Student: The target is the quinol monooxygenase YgiN from Actinomycetes, and the site spans a helix, a loop and a strand.

The target sequence is: MSFVQVIEFDTQREEDVQRLMDEWRETTAGESTATHTTLTREHGRPGHYVTIVQFPSYEEAMRNSRLPETDEMSRRMQELCDGPPRFLDLDVIRDEDL

The starting nanobody is: QLQLVESGGGLVQAGGSLRLSCTASGSVQNMGWFRQGPGKEREFVASIYVENGRTYYVDSVKGRFTISRDNAKNTLYLQMNSLKSEDTAVYYCAALALDPSDGRAHWGKGTRVTVSS

This is the structural model for those sequences.
């Protein structure tokens, strides 16, 4: 059953967040279990962002979260944020192409 | 609404120690300490994930500061050792409510730490 993690955060440093995500992708190449990532800015709410990350399963998402590179990214991400980020761990129960 | 109350700030000589406390009025997912020095923007200091106890620190405080939590008292601590003048700041406790419908970070009023040389 596929799995989605949603990460909500506030920042004034979007460019730095994007660079950190690029760095994470490069340093975890071949080790990360994420299949897709989407970074969004909430329409009408300046400074609020939502990252959506897809995984093959809950177990694969937890394996990714335990990678040293992901842990370091989490630390550095918190330095860029205006407060702690929120995590939502979501089981995919319906996924369709339209 | 989630409320956060900090205490433990004060005036201390360089090389000294202080312990900050922050008590939350409700269930939280994450808690952390942020600080704002004179003329500076607020910066991250340390955080702890309530679920698994995992901790993170900004590089400048590693080895000197220790974040911890008393789950029974719903209280966050920051033990600050080997204090330096650059640690002078107002320290803020921040937390996310466990209820996901409350998506905002909540902040305490702050507690002032002054490190004299």
């Amino acid at each position: 059953m596929s799995f989605v993690q949603v990460i909500e955060f506030d920042t004034q440093r979007e460019e730095d967040v994007q660079r950190l995500m690029d760095e994470w992708r490069e340093t975890t190449a071949g080790e990360s279990t994420a299949t897709h990532t989407t970074l969004t800015r909430e329409h009408g709410r300046p400074g609020h962002y939502v990252t959506i990350v897809q995984f093959p399963s809950y177990e694969e998402a937890m394996r990714n979260s335990r990678l040293p590179e992901t842990d370091e990214m989490s630390r550095r991400m918190q330095e860029l944020c205006d407060g702690p980020p929120r995590f939502l761990d979501l089981d995919v129960i319906r996924d369709e192409d339209l | 609404q989630l409320q956060l109350v900090e205490s433990g700030g004060g005036l201390v000589q360089a090389g000294g120690s202080l312990r900050l406390s922050c008590t939350a009025s409700g269930s939280v997912q994450n808690m952390g300490w942020f600080r704002q020095g004179p003329g500076k923007e607020r910066e991250f200091v340390a955080s702890i994930y309530v679920e698994n106890g995992r901790t993170y620190y900004v590089d400048s405080v590693k080895g000197r500061f220790t974040i911890s939590r008393d789950n029974a008292k719903n209280t966050l601590y920051l033990q600050m050792n080997s204090l330096k003048s650059e640690d002078t700041a107002v320290y803020y406790c921040a937390a996310l409510a466990l209820d996901p419908s409350d998506g905002r970070a909540h902040w305490g009023k702050g507690t002032r730490v002054t490190v004299s040389s």

How do they meet, numbering each chain sequentially rather than by an antibody scheme?

Tutor: The binder lies against the target's helix from D71 to E79, its loop from G83 to P85, and strand residues R86 and F87. All structures and binding effects here, however plausible, are computed rather than measured. Each mutant is compared with its parent, the best design so far.

Student: Before I order the binder edit D102->Y, does it hurt binding?

Tutor: Yes, predicted binding suffers. The parent's D102 makes a backbone hydrogen bond to target R86. The mutant cannot be placed reliably, so contacts don't explain the loss.

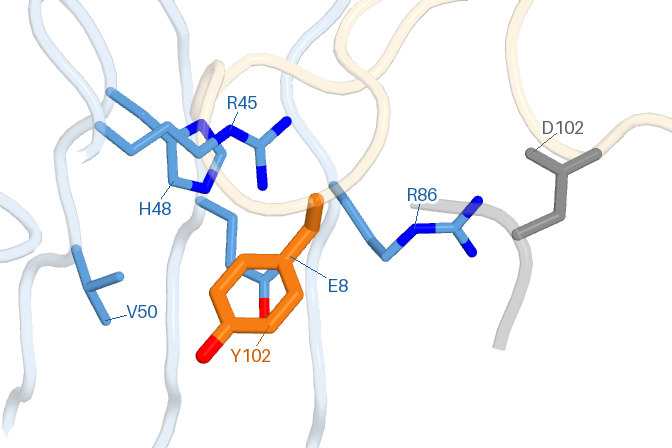
D102->Y is laid onto the parent's pose, with the old side chain gray, the new one orange, and target residues including E8 and R86 blue. In every panel, a dashed line is a polar contact in that particular model; the description keeps to bonds found in a majority of the models.

Student: Is S47->D + A94->L expected to increase affinity?

Tutor: No, a decrease is expected. Binder S47 hydrogen-bonds to target Q78, and binder A94 grazes target P84. Charge or bulk may fit poorly here, but the mutant's pose is uncertain.

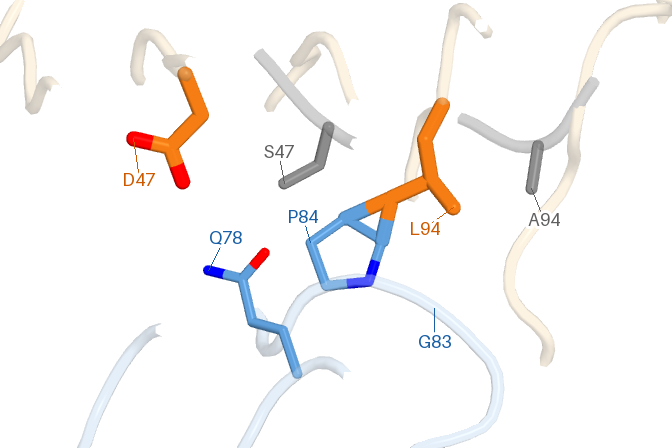
S47->D + A94->L is shown with target Q78, G83 and P84.

Student: Does Y56->R + D99->Y weaken the interaction?

Tutor: Yes, the modelled interaction weakens, with no dependable pose. Binder Y56 hydrogen-bonds to target D71 and rests against D71, S74 and R75, while binder D99 only brushes target R86. The new arginine might be repelled by target R75.

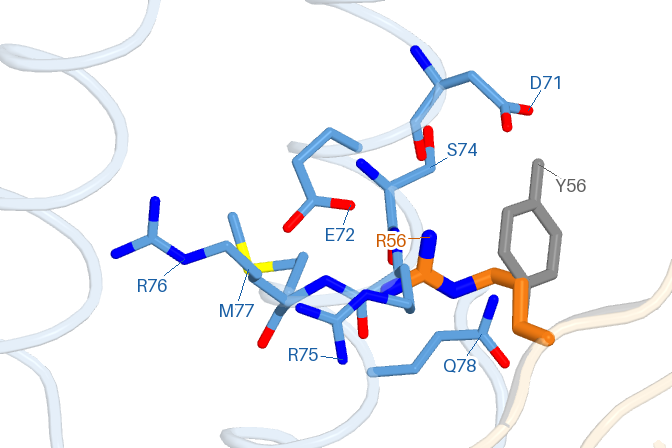
Y56->R is laid onto the parent's pose near target D71, S74, R75 and Q78.

Student: Is Y56->Q + P100->W an upgrade or a downgrade for binding?

Tutor: A predicted downgrade. It removes the ring lying on the target helix and adds bulk where binder P100 skims target R86 and L88. The new contacts are unresolved, and either edit could be responsible.

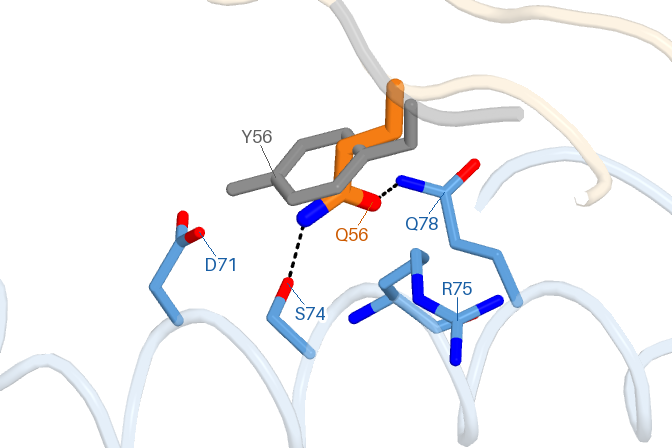
Y56->Q is shown with target D71, S74, R75 and Q78.

Student: True or false: N30->L + R54->N makes a weaker binder.

Tutor: True, it is predicted to be weaker, and its placement is unclear. Binder N30 touches target P84 and hydrogen-bonds to the P85 backbone, while binder R54 forms a salt bridge with target D71. Leucine's side chain cannot hydrogen-bond, and asparagine lacks the charge for that bridge.

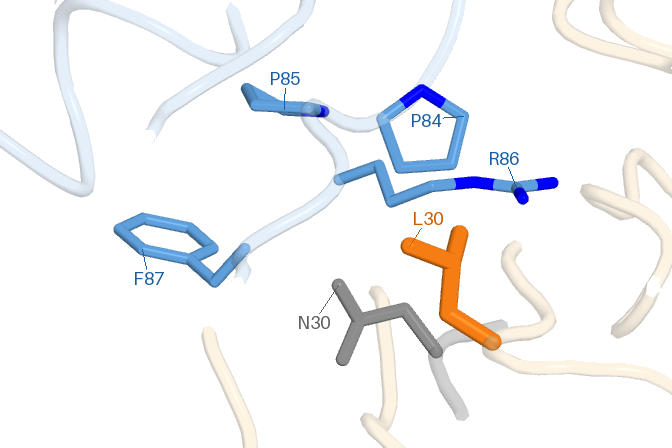
N30->L is shown with target P84 through F87.

Student: Before S47->M + A94->L goes on my order sheet, does it hurt binding?

Tutor: Yes, computed binding suffers. Two small binder residues facing target Q78 and P84 grow larger, and serine's hydrogen-bonding hydroxyl disappears. Crowding is plausible, though no trustworthy pose shows it.

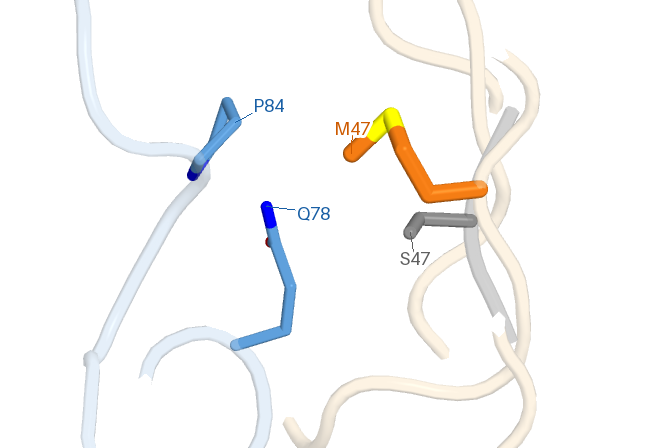
S47->M is shown with target Q78 and P84.

Student: Should S47->R + Y49->R raise affinity?

Tutor: No, a drop is expected. In the parent, S47 bonds to target Q78 and Y49 leans on target F87. Two long, charged side chains may suit those neighbours poorly, but their arrangement is uncertain.

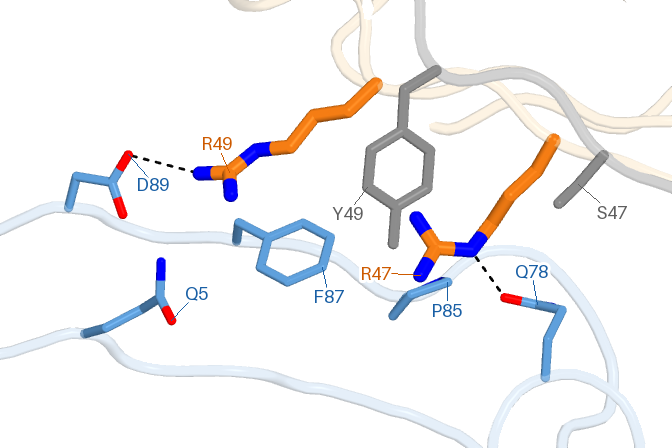
S47->R + Y49->R is shown with target Q78, P85 and F87.

Student: Does N30->Y loosen the interaction?

Tutor: No, the predicted interaction tightens greatly, and this becomes the parent. Binder Y30 stays against target P84 but trades the hydrogen bond to the P85 backbone for one to Q78, so its longer reach seems to link loop and helix. Binder Y49 now bonds to that backbone instead, although binder Q29 loses its bond to the target F87 backbone.

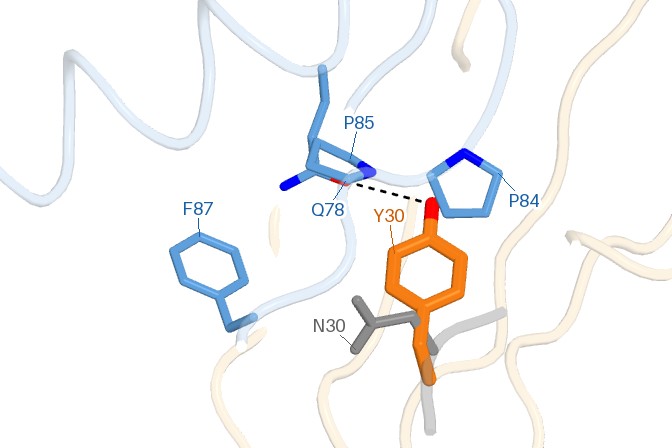
N30->Y is shown with target Q78, P84, P85 and F87.

Student: Is Y49->Q + D102->S an upgrade or a downgrade?

Tutor: A large predicted downgrade, without a settled pose. It replaces binder Y49, which contacts target P85 and F87, and binder D102, whose backbone bonds to target R86. Losing aromatic packing may matter, but the two effects cannot be separated.

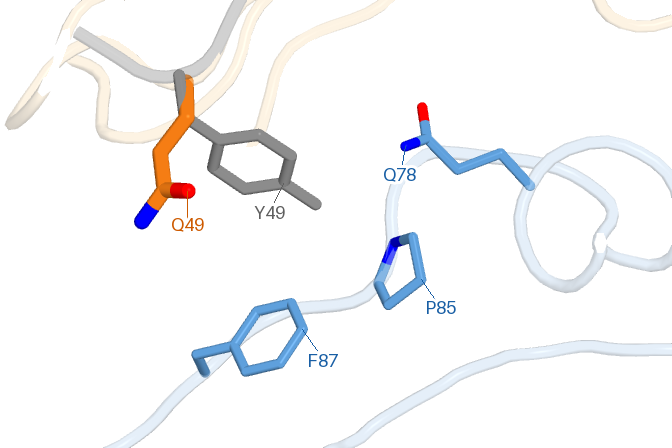
Y49->Q is shown with target Q78, P85 and F87.

Student: True or false: Y49->F + L96->S weakens binding.

Tutor: False, modelled binding becomes much stronger, and both edits carry forward. Binder F49 keeps a ring against target F87 but gives up the hydrogen bond to the P85 backbone. Binder S96 now supplies that bond, leaving leucine's contact with target P84 while still touching R86. Binder Q29 also regains its bond to the target F87 backbone. The edits may complement each other.

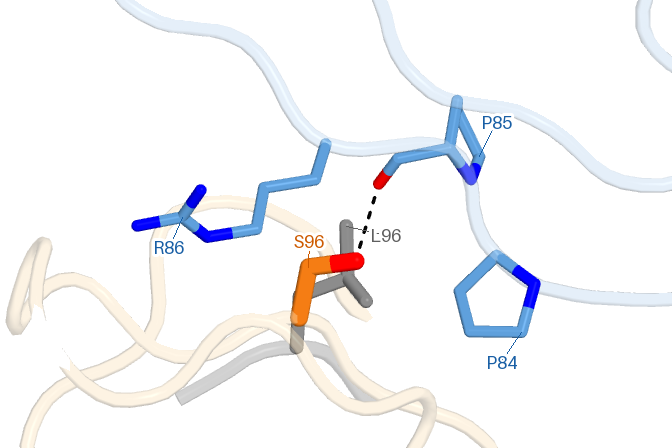
L96->S is shown with target P84, P85 and R86.

Student: Before I order E51->R + D102->W, does it harm binding?

Tutor: Yes, predicted binding suffers badly. Binder E51 sits near the similarly charged target D89, so reversal looks attractive, but binder D102, a partner of target R86, changes too. With no reliable structure, the cause stays open.

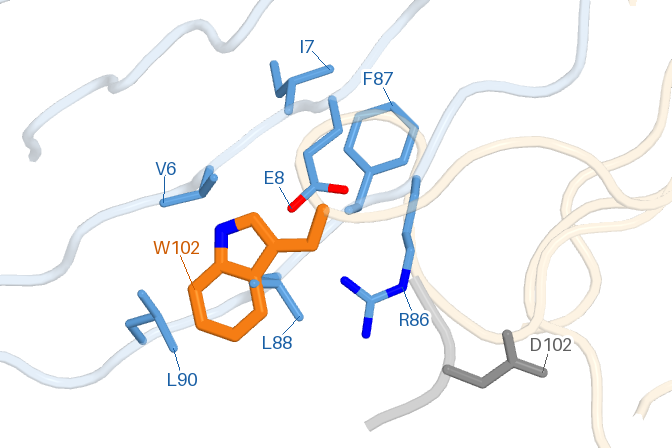
D102->W is laid onto the parent's pose near target E8, R86 and L88.

Student: Is Q29->Y + D102->S expected to increase affinity?

Tutor: No, a large decrease is expected. Binder Y29 preserves glutamine's contacts with target R86 and the F87 backbone, but binder S102 makes no lasting contact. Binder S96 and D99 also let go of target R86, suggesting that the hold on this arginine matters.

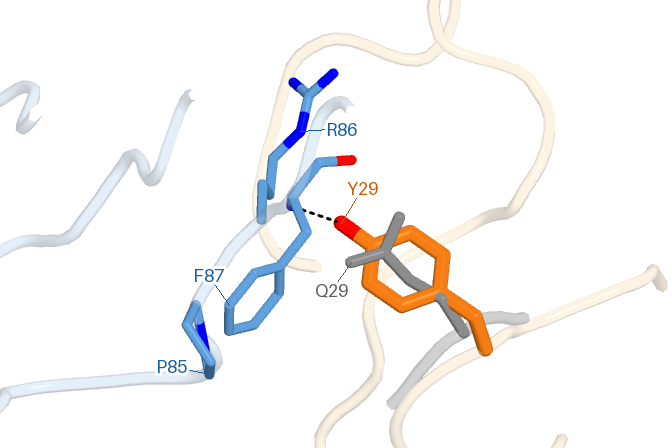
Q29->Y is shown with target P85, R86 and F87.

Student: Does Q29->I weaken the interaction?

Tutor: Yes, the computed interaction weakens sharply. Isoleucine touches target F87 but loses glutamine's hydrogen bond to its backbone, and binder positions 29 and 96 both stop packing against target R86. Hydrophobic contact apparently cannot make up for that.

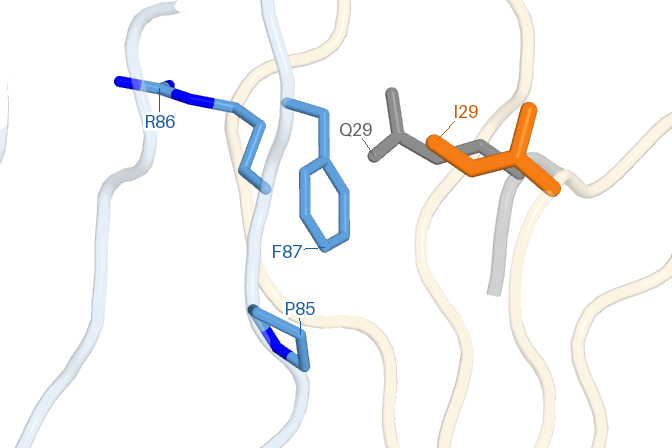
Q29->I is shown with target P85, R86 and F87.

Student: Is R54->H + S96->E an upgrade or a downgrade?

Tutor: A large predicted downgrade. Binder E96 gains a salt bridge with target R86 but loses serine's bond to the P85 backbone. Binder H54 only hydrogen-bonds to target D71, where arginine made a salt bridge and also reached the S65 backbone. The new charge pair seems insufficient compensation.

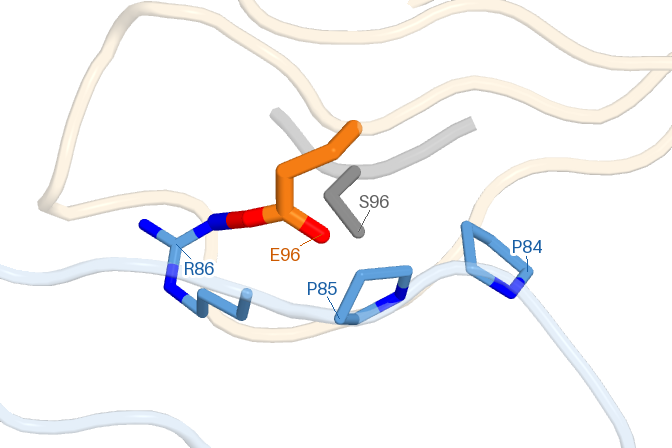
S96->E is shown with target P84, P85 and R86.

Student: True or false: A94->W + D99->E makes a weaker binder.

Tutor: True, far weaker in the prediction. Binder A94 nestles against target P84, and binder D99 makes a backbone hydrogen bond to target R86. Tryptophan may be too large beside the loop, though the mutant's geometry is unresolved.

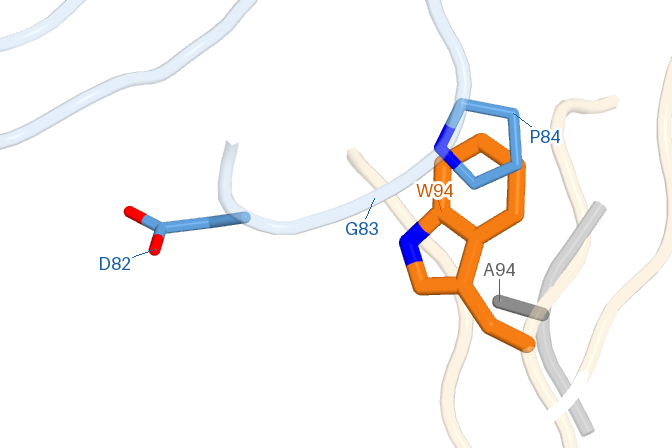
A94->W is shown with target D82, G83 and P84.

Student: Before I add Y30->E to the order, does it hurt binding?

Tutor: Yes, predicted binding suffers. Glutamate keeps the hydrogen bond to target Q78 and the contact with P84, but no longer covers P85. The ring's broad surface probably contributes.

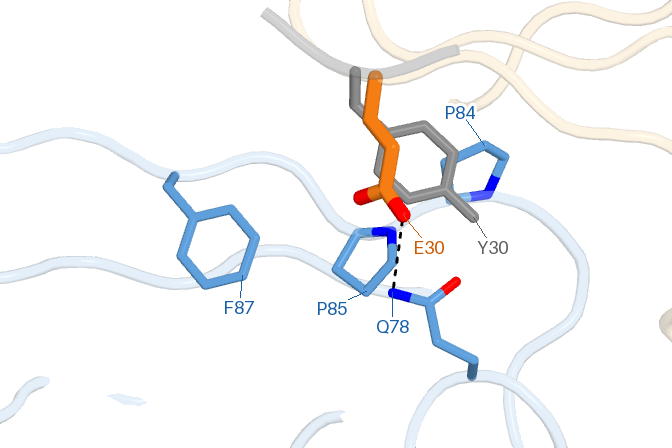
Y30->E is shown with target Q78, P84, P85 and F87.

Student: Should Y30->F + G103->T increase affinity?

Tutor: No, a decrease is expected. Binder F30 covers both target prolines but cannot hydrogen-bond to Q78. Binder T103, like glycine, hardly reaches target E8 and R86, so the missing hydroxyl is the likelier cause, though it isn't isolated.

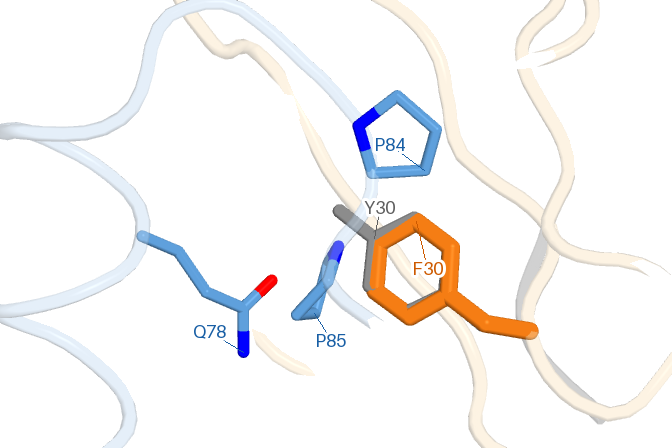
Y30->F is shown with target Q78, P84 and P85.

Student: Does Y56->H + G103->E weaken the interaction?

Tutor: No, the modelled interaction tightens, making this the parent. Binder H56 loses tyrosine's contact with target S74 but stays against D71 and R75, and hydrogen-bonds to Q78 as well as D71. Binder E103 settles against target R86, which glycine scarcely reached. Either edit, or both, could supply the gain.

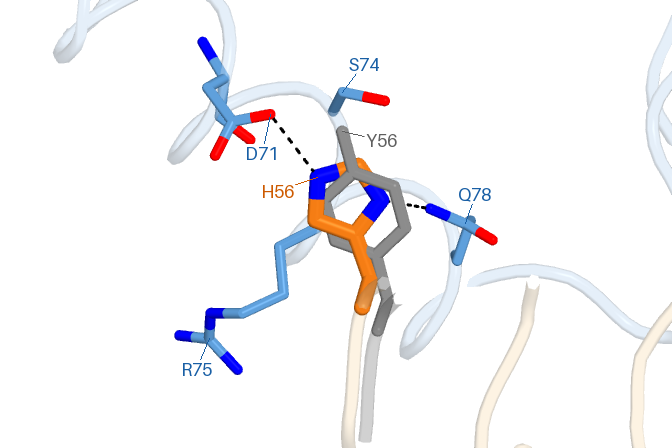
Y56->H is shown with target D71, S74, R75 and Q78.

Student: Is S47->N an upgrade or a downgrade?

Tutor: A predicted downgrade. Asparagine touches target Q78 without serine's hydrogen bond, and binder H56 and Y30 lose their bond and packing to Q78, respectively. Even modest extra bulk appears to disturb this cluster.

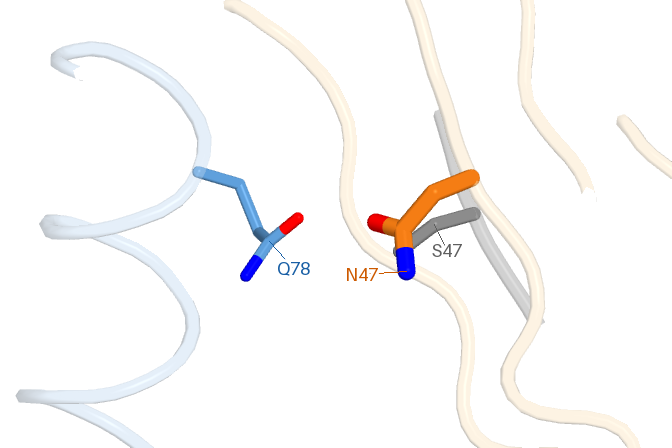
S47->N is shown with target Q78.

Student: Which design is best overall?

Tutor: The one carrying N30->Y + Y49->F + Y56->H + L96->S + G103->E, which has a confidently modelled interface and is predicted to bind far better than the start.

Its sequence is: QLQLVESGGGLVQAGGSLRLSCTASGSVQYMGWFRQGPGKEREFVASIFVENGRTHYVDSVKGRFTISRDNAKNTLYLQMNSLKSEDTAVYYCAASALDPSDERAHWGKGTRVTVSS

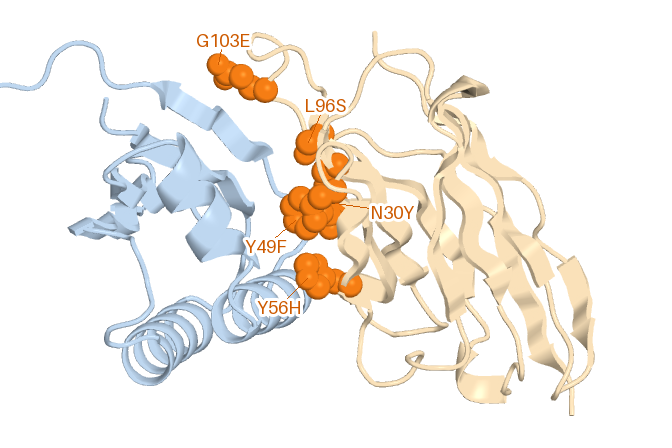
The final complex shows the target in pale blue, the binder in pale orange, and side chains changed from the start as orange spheres.

Student: What does this target want from a binder?

Tutor: The predictions favor surrounding target Q78 with hydrogen bonds from the binder: a small serine at 47, histidine at 56, and tyrosine at 30, whose ring also covers the target's loop prolines. Binder R54 adds a salt bridge to target D71.

Along the loop and strand, they favor polar side chains that reach the target's backbone, as binder Q29 and S96 do, with an aromatic ring at binder position 49 against target F87. Binder D102 and E103 engage target R86.

They disfavor enlarging binder positions 47 or 94, replacing D102, putting isoleucine at 29, or giving up either the ring or the hydroxyl of Y30. The cautions about position 94 and that hydroxyl rest only on paired edits.